Q: What chemical problem does this site on 3-hydroxyacyl-[acyl-carrier-protein] dehydratase from Flavobacteriaceae pose for a nanobody?

The target sequence is: MLTDFYQTERYQLHEGVLNATVKLNPQHDIFKGHFPNNPVMPGVCMLQIFKELSEQGLNKKLFIKECSNVKFMALINPETHSVLDIVIGISETEEGFKIKASATFDTITALKVSALLREQL

The starting nanobody is: QWQLVESGGGLVQAGGSLRLSCTASGFTFRDSFMGWYRQTAGNEREWVAFILPEGATIYADSVKGRFTISRDNAKNTVYLQMNSLKPEDTAVYYCAAIILRRGGKGHWGQGTPVTVSS

In silico complex, binder last:
């Protein structure tokens, strides 16, 4: 769990579609190292947020088994764009939970991911 | 004290291969996101590849199909196999470790230079 990295300000899961608004903490130590004087949201932190939101909605502990179709389309600077709108389509399959997730600030989609999550027993 | 030590860089002709290694100490390696970034002169660092604790991998579009990231938890080592190298791959390659539990931390190695000649 990412402690003090973000807060969920809006959360809704309806018919397999998760909509959330998260606010990043631009003062977090991760941003001091990524990158000094030029804070940029690490893609793996965004993946972790997608996973954590999915765990909350499904009430399960999950792990990321595979990532596919990862597209970085814009950088997220947490000092200028700390509020992200997140959409996650979740489908249960025989292999686990397939997700298609995106993060958007203003009207700019910054990241799209397809991943397979599995329950951690 | 956390340490990341890269090795394996050097000069190689276009079309050639190199294998980078990064050995970690001072943290719980098996729980970390391990990855590689690179930086060309006059530019900011860009990510290249990451491998998750459970083994899932992600790659930048520019290296998909040519580079392979892997990890050996017994040796606390992450590898980057770089095949079909192009002059555009010339950069200093940095090992990175990100531990997301309990507030998260990021660490960087000192970098290993890679030069791909045409």

A: The site mixes greasy and aromatic side chains with polar and charged ones, so a binder must cover hydrophobic surface without burying polar groups that lack partners. Every structure and binding outcome here comes from computation, not experiment. Numbering is sequential along each chain, with no antibody scheme, and each round edits the parent, the best nanobody so far.

Q: What does E54I+A56D do in CDR2?

A: Computed binding goes down sharply. In the parent, Glu54 rests on target Phe63 and Ala56 on target Glu66. The variant cannot be placed reliably, so its contacts are unknown. An aspartate near that glutamate may be repelled, but either edit could be responsible.

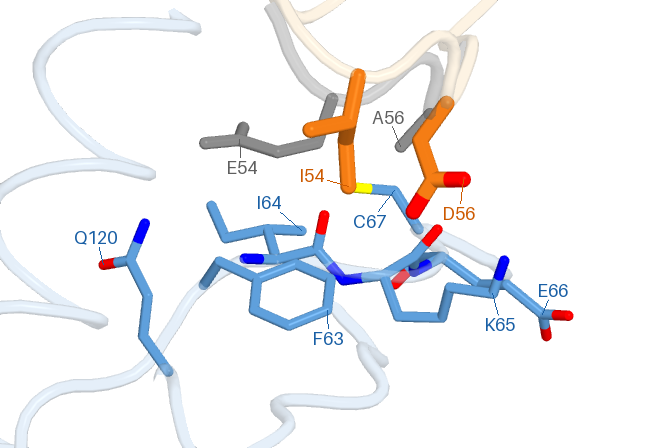
E54I+A56D is overlaid on the parent's pose near Phe63 and Glu66, with old side chains gray, new ones orange and target residues blue. The close-ups each come from a single predicted structure, whose polar contacts are dashed; only those that persist from model to model count as bonds in the text.

Q: And I98V+L100V, in CDR3?

A: It scores far below the parent. Val98 sits more firmly on target Val44, while Val100 keeps leucine's contacts with target Leu2 and Gln48 and adds a backbone hydrogen bond to target Met1. Framework Glu44 loses its bond to target Asn38, though that hardly explains so large a drop.

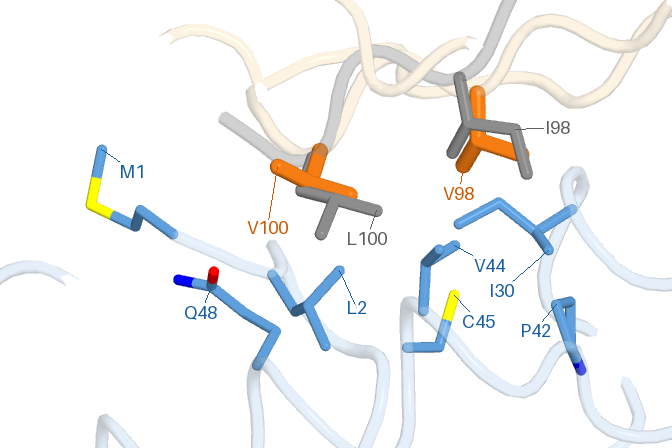
I98V+L100V is shown near target Met1, Leu2, Val44 and Gln48.

Q: How does E54Y fare?

A: It is predicted to improve binding and is carried forward. Both side chains lie against target Phe63, but an aromatic ring probably makes a better neighbor for phenylalanine than a carboxylate, which prefers water.

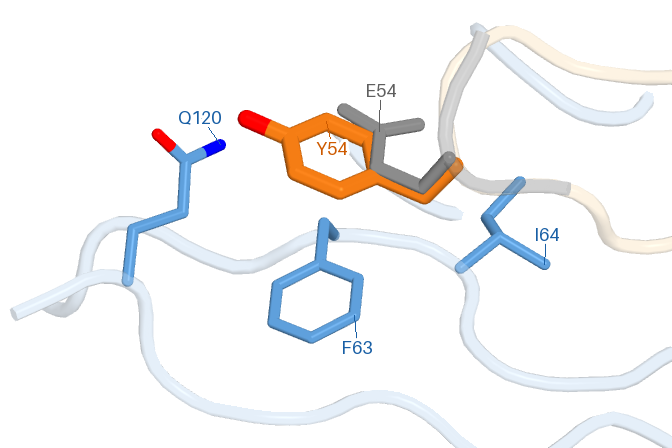
E54Y appears beside target Phe63, Ile64 and Gln120.

Q: What about R102H?

A: Predicted affinity is about level, so the parent stays. In CDR3, Arg102 touches target Asp4, whereas His102 hydrogen-bonds to target Thr3 and, backbone to backbone, to target Met1. The two polar arrangements may be worth much the same.

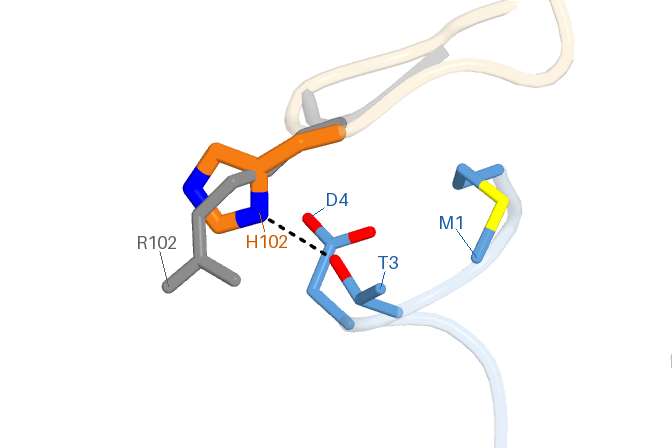
R102H is drawn with target Met1, Thr3 and Asp4.

Q: What comes of L52D+I98F?

A: The pair is predicted to impair binding severely, and no dependable pose emerges. The parent's Leu52 meets target Ile64, and its Ile98 meets target Pro42. Burying a charge at the first spot or crowding the second could be costly, but this round cannot separate them.

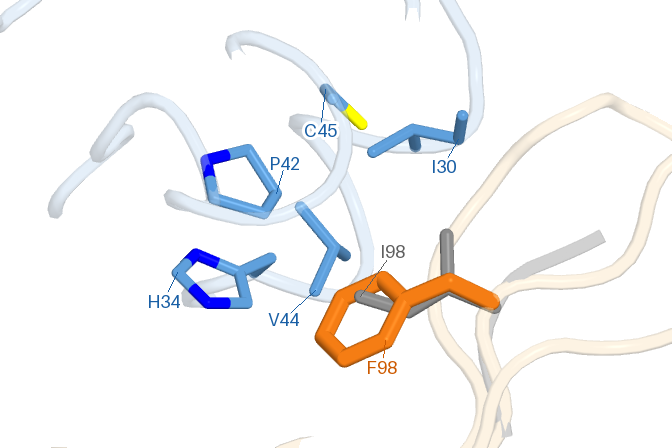
I98F is overlaid on the parent's pose near target His34, Pro42 and Val44.

Q: And I58N+G106E?

A: Computed binding goes down. In CDR2, Ile58 covers target Leu47 and Cys67, while Asn58 touches target Val70 instead. CDR3's Glu106 hydrogen-bonds to target His34, but framework Tyr37 loses its own bond there. That exchange, or a polar amide in a greasy patch, may outweigh the packing gained by binder Phe50 and Leu52.

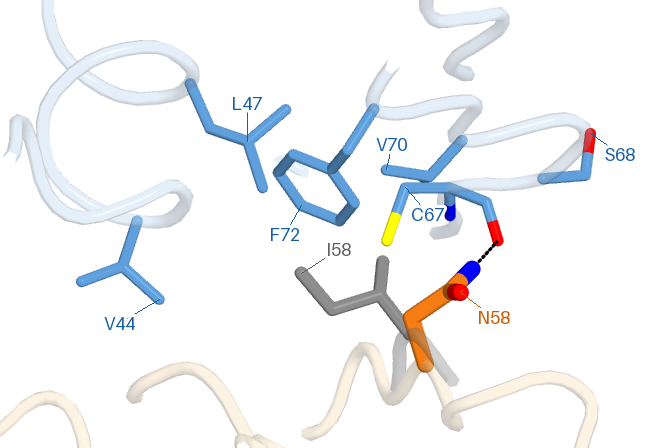
I58N is shown among target Leu47, Cys67 and Val70.

Q: Where does I99F+G104Q land?

A: It scores roughly level with the parent and is not kept. Binder Ile99 only grazes target Ile30, and Phe99 finds no lasting partner. Gln104 stays peripheral, like the glycine it replaces, so these CDR3 positions seem to contribute little in this pose.

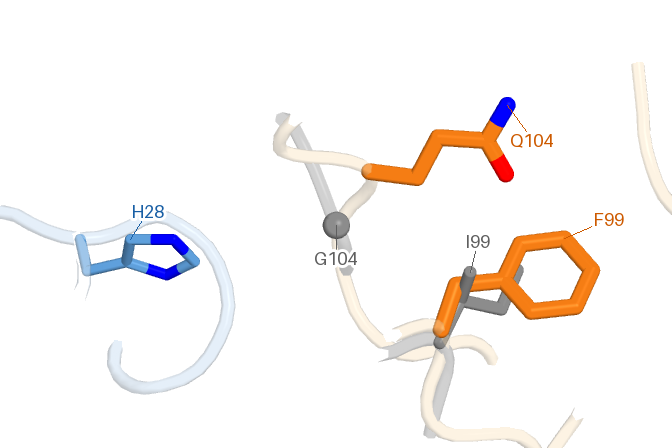
I99F+G104Q appears with target His28.

Q: What does G104H do alone?

A: Computed binding hardly moves, and glycine stays. Either residue merely brushes target His28, Asp29 and Ile30, so the added ring finds nothing substantial to hold.

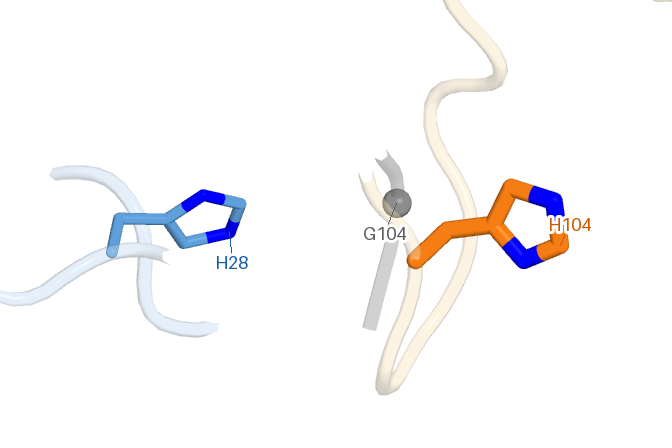
G104H is drawn near target His28.

Q: What happens with Y54I?

A: Predicted affinity is much lower. Isoleucine still touches target Phe63, so the identity of the partner does not explain the fall. A short, branched side chain probably covers that ring less well than tyrosine's flat face, and greasiness alone appears insufficient.

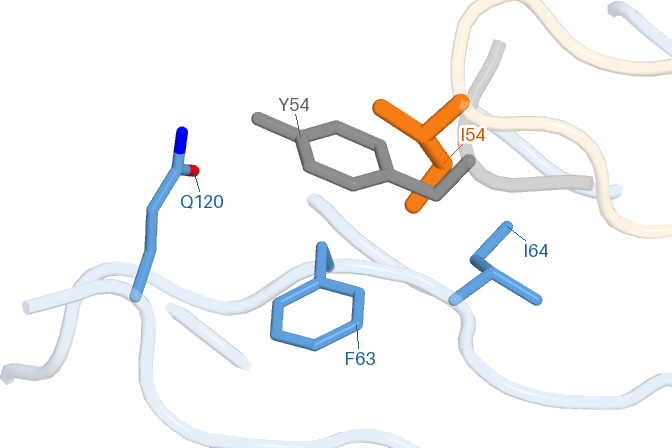
Y54I is shown beside target Phe63 and Ile64.

Q: How about F33Y+F50D?

A: It scores above the parent and replaces it. Both positions keep touching target Val44, and Tyr33 in CDR1 adds a hydrogen bond to target Gln48. Binder Leu52 also reaches target Leu47, and binder Arg102 gains a backbone bond to target Met1. The new hydroxyl is a plausible cause, but the edits arrive together and share the credit.

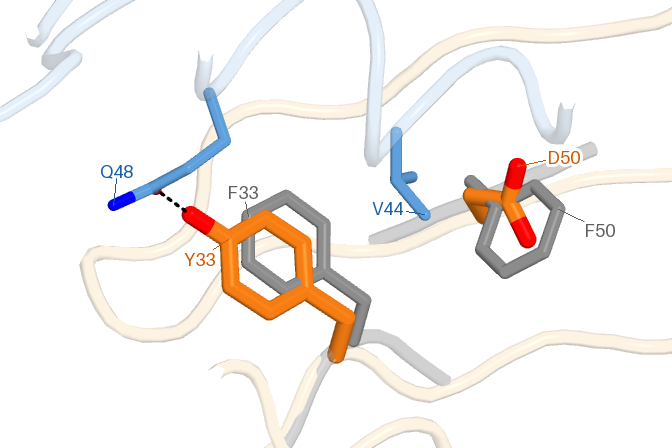
F33Y+F50D appears with target Val44 and Gln48.

Q: What follows from L52I+Y54F?

A: Predicted affinity is lower. Ile52 keeps target Ile64 but loses target Leu47, while Phe54 touches target Gln120 as well as Phe63. The backbone bond to target Met1 disappears. Either the shifted branch or the missing hydroxyl could matter.

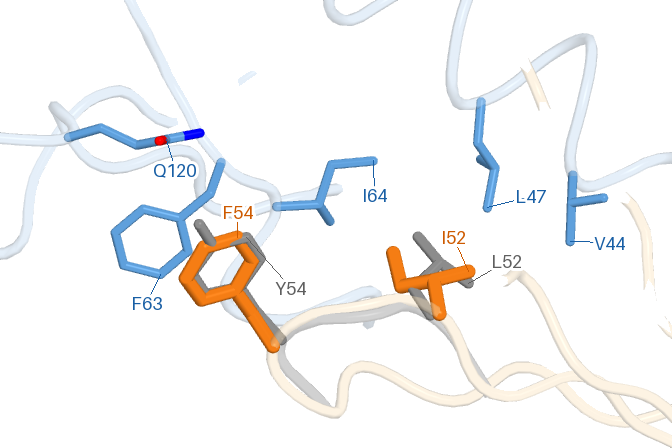
L52I+Y54F is shown near target Leu47, Phe63, Ile64 and Gln120.

Q: And A56M+R101F?

A: Computed binding goes down steeply. Met56 spreads from target Glu66 onto Ile64 and Cys67, and Phe101, replacing a loosely engaged arginine, meets target Met1 and Gln48. However, binder Tyr33 loses its hydrogen bond and binder Leu52 both its packing partners. The added bulk seems to displace more useful contacts.

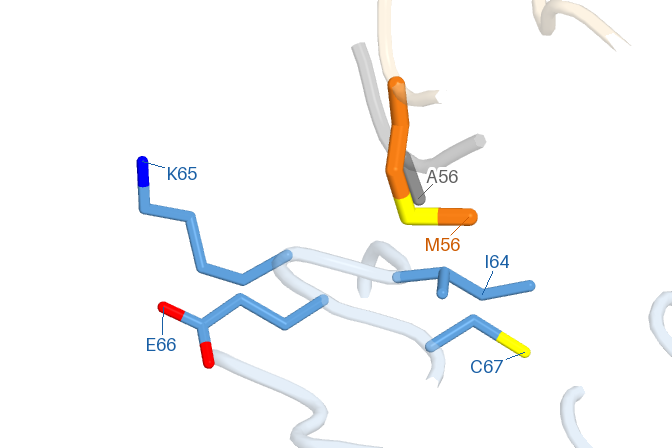
A56M is drawn against target Ile64, Glu66 and Cys67.

Q: What is the result of Y54N+R101Y?

A: It scores far below the parent. Asn54 trades packing on target Phe63 for a hydrogen bond to the backbone of target Ile64, and Tyr101 holds nothing steadily. CDR2 also loses contact with target Leu47 and Glu66, which gains in CDR3 apparently cannot offset.

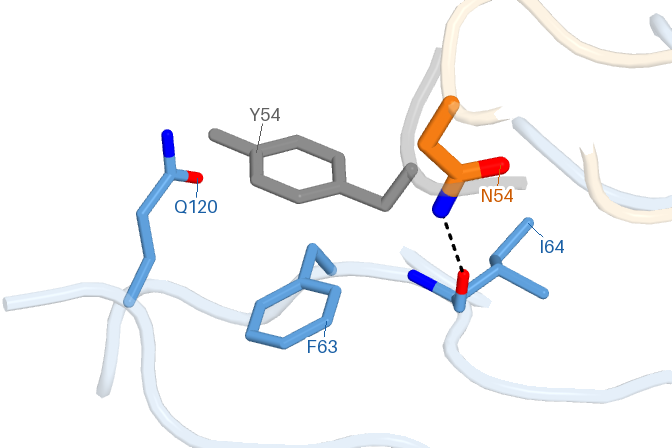
Y54N appears beside target Phe63 and Ile64.

Q: How does K105Y compare?

A: Predicted affinity is essentially unchanged, so lysine remains. Tyr105 settles on target Ile30 and Gly33, where lysine only skims the surface. CDR3 meanwhile loses backbone bonds to target Met1 and Asp4, perhaps cancelling the gain.

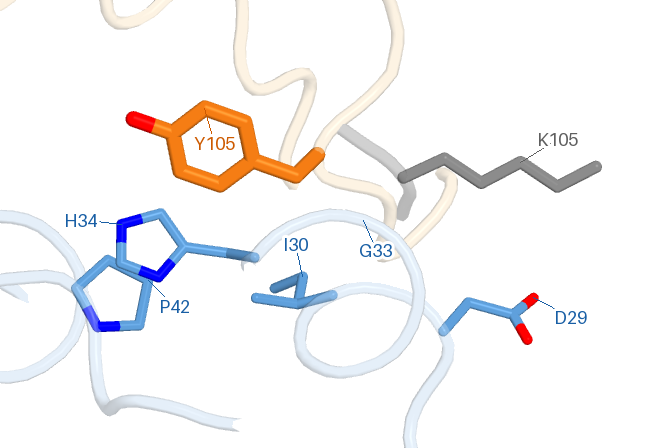
K105Y is shown with target Asp29, Ile30 and Gly33.

Q: And the reversion Y54E?

A: It is predicted to impair binding. Glutamate still reaches target Phe63, but binder Arg102 loses its backbone bond to target Met1. The preference for tyrosine thus holds in this parent too.

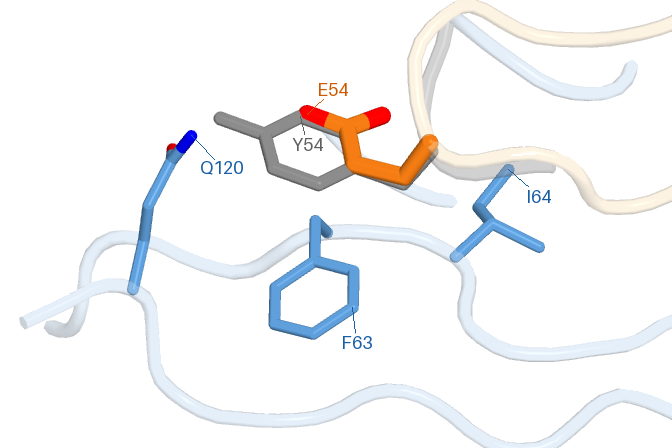
Y54E is drawn near target Phe63 and Gln120.

Q: What does I98L+L100H bring?

A: Computed binding goes up, making this the parent. Leu98 keeps target Pro42 and swaps target Ile30 for His34. His100 gives up leucine's hold on target Leu2 and Gln48, while the unedited binder Ile99 now nestles against target Leu2, Val44 and Cys45. CDR3 seems to rearrange, and its new hydrophobic packing may outweigh lost backbone bonds and binder Leu52's lost contact with target Leu47. Neither edit is tested alone.

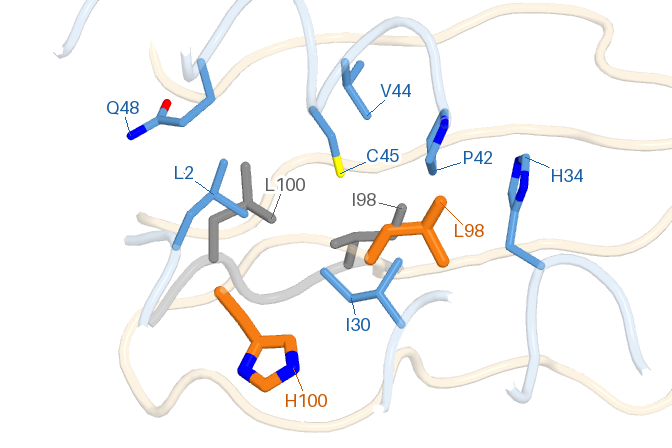
I98L+L100H appears among target Leu2, His34, Pro42 and Gln48.

Q: What about I58M+G106A?

A: It scores about even with the parent and is set aside. Met58 adds target Val44 to isoleucine's partners, target Leu47, Cys67 and Val70. Ala106 picks up target Gly33 as framework Trp108 lets go of it, which looks like a simple exchange.

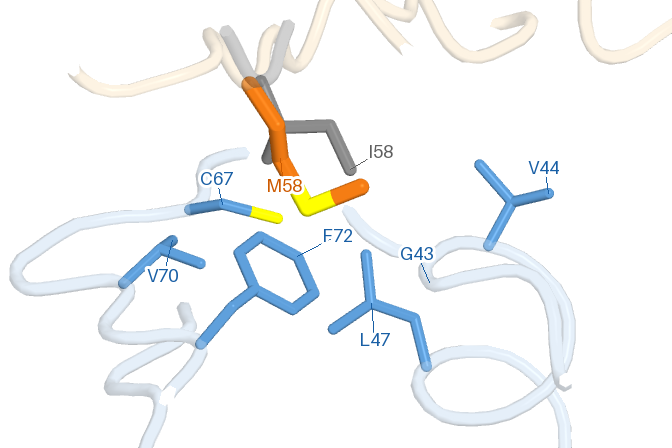
I58M is shown with target Val44, Leu47, Cys67 and Val70.

Q: How does Y33R turn out?

A: Predicted affinity is far lower, with no trustworthy pose. The parent's Tyr33 both leans on target Val44 and hydrogen-bonds to target Gln48. Arginine can donate hydrogen bonds too, but its charged, flexible chain probably cannot stand in for the ring.

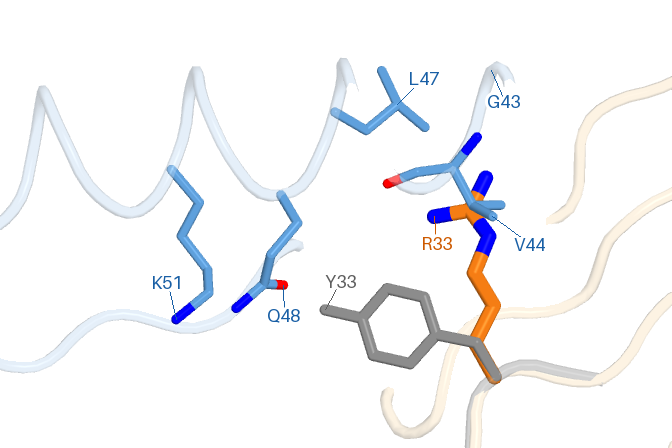
Y33R is overlaid on the parent's pose near target Val44, Gln48 and Lys51.

Q: And D50F+Y54E?

A: Restoring these starting residues is predicted to impair binding greatly. Phe50 still touches target Val44, and Glu54 keeps tyrosine's contact with target Phe63 and the hydrogen bond it makes to target Gln120 in this parent. Binder Leu98 loses target His34, but the contacts explain little. Y54E is unfavorable alone in an earlier parent, so the share due to D50F is uncertain.

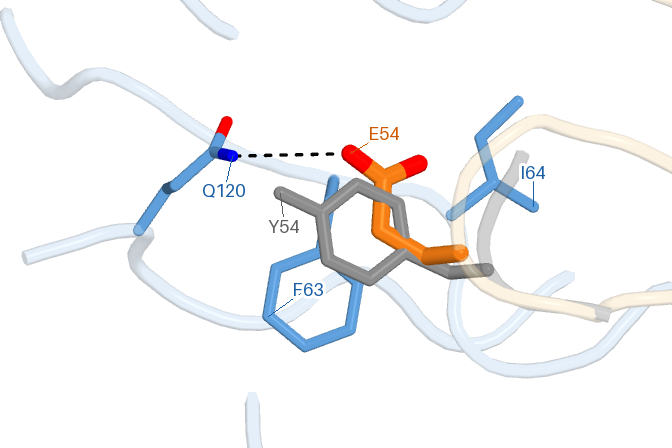
Y54E appears with target Phe63, Ile64 and Gln120.

Q: Which design is best overall?

A: The one carrying F33Y+F50D+E54Y+I98L+L100H, which scores far above the start and has a confidently predicted interface.

Its sequence is: QWQLVESGGGLVQAGGSLRLSCTASGFTFRDSYMGWYRQTAGNEREWVADILPYGATIYADSVKGRFTISRDNAKNTVYLQMNSLKPEDTAVYYCAALIHRRGGKGHWGQGTPVTVSS

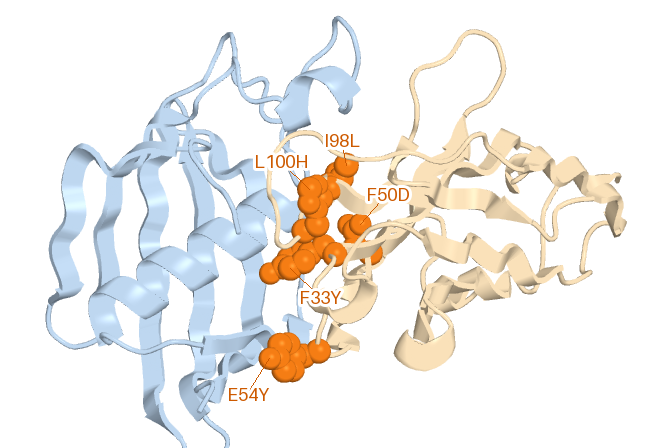
The whole final complex shows the target in pale blue, the binder in pale orange and side chains that differ from the start as orange spheres.

Q: So what does this target want from a binder?

A: The predictions favor rings with polar tips at binder positions 33 and 54: Tyr33 against target Val44 and Gln48, and Tyr54 against target Phe63 and Gln120. Aliphatic side chains suit the hydrophobic patches. In CDR2, Leu52 covers target Ile64, and Ile58 covers target Leu47, Cys67 and Val70. In CDR3, Leu98 meets target His34 and Pro42, and Ile99 meets target Leu2, Val44 and Cys45. Framework Tyr37, Arg45, Trp47 and Trp108, never edited, enclose target His34, Phe35 and Phe72.

In the binder, the predictions disfavor arginine at 33 and isoleucine or glutamate at 54. Paired edits also caution, less firmly, against polar residues at 52 or 58, charge or bulk at 56, and valines at 98 and 100. Extra contacts seem to offer little when they displace existing ones.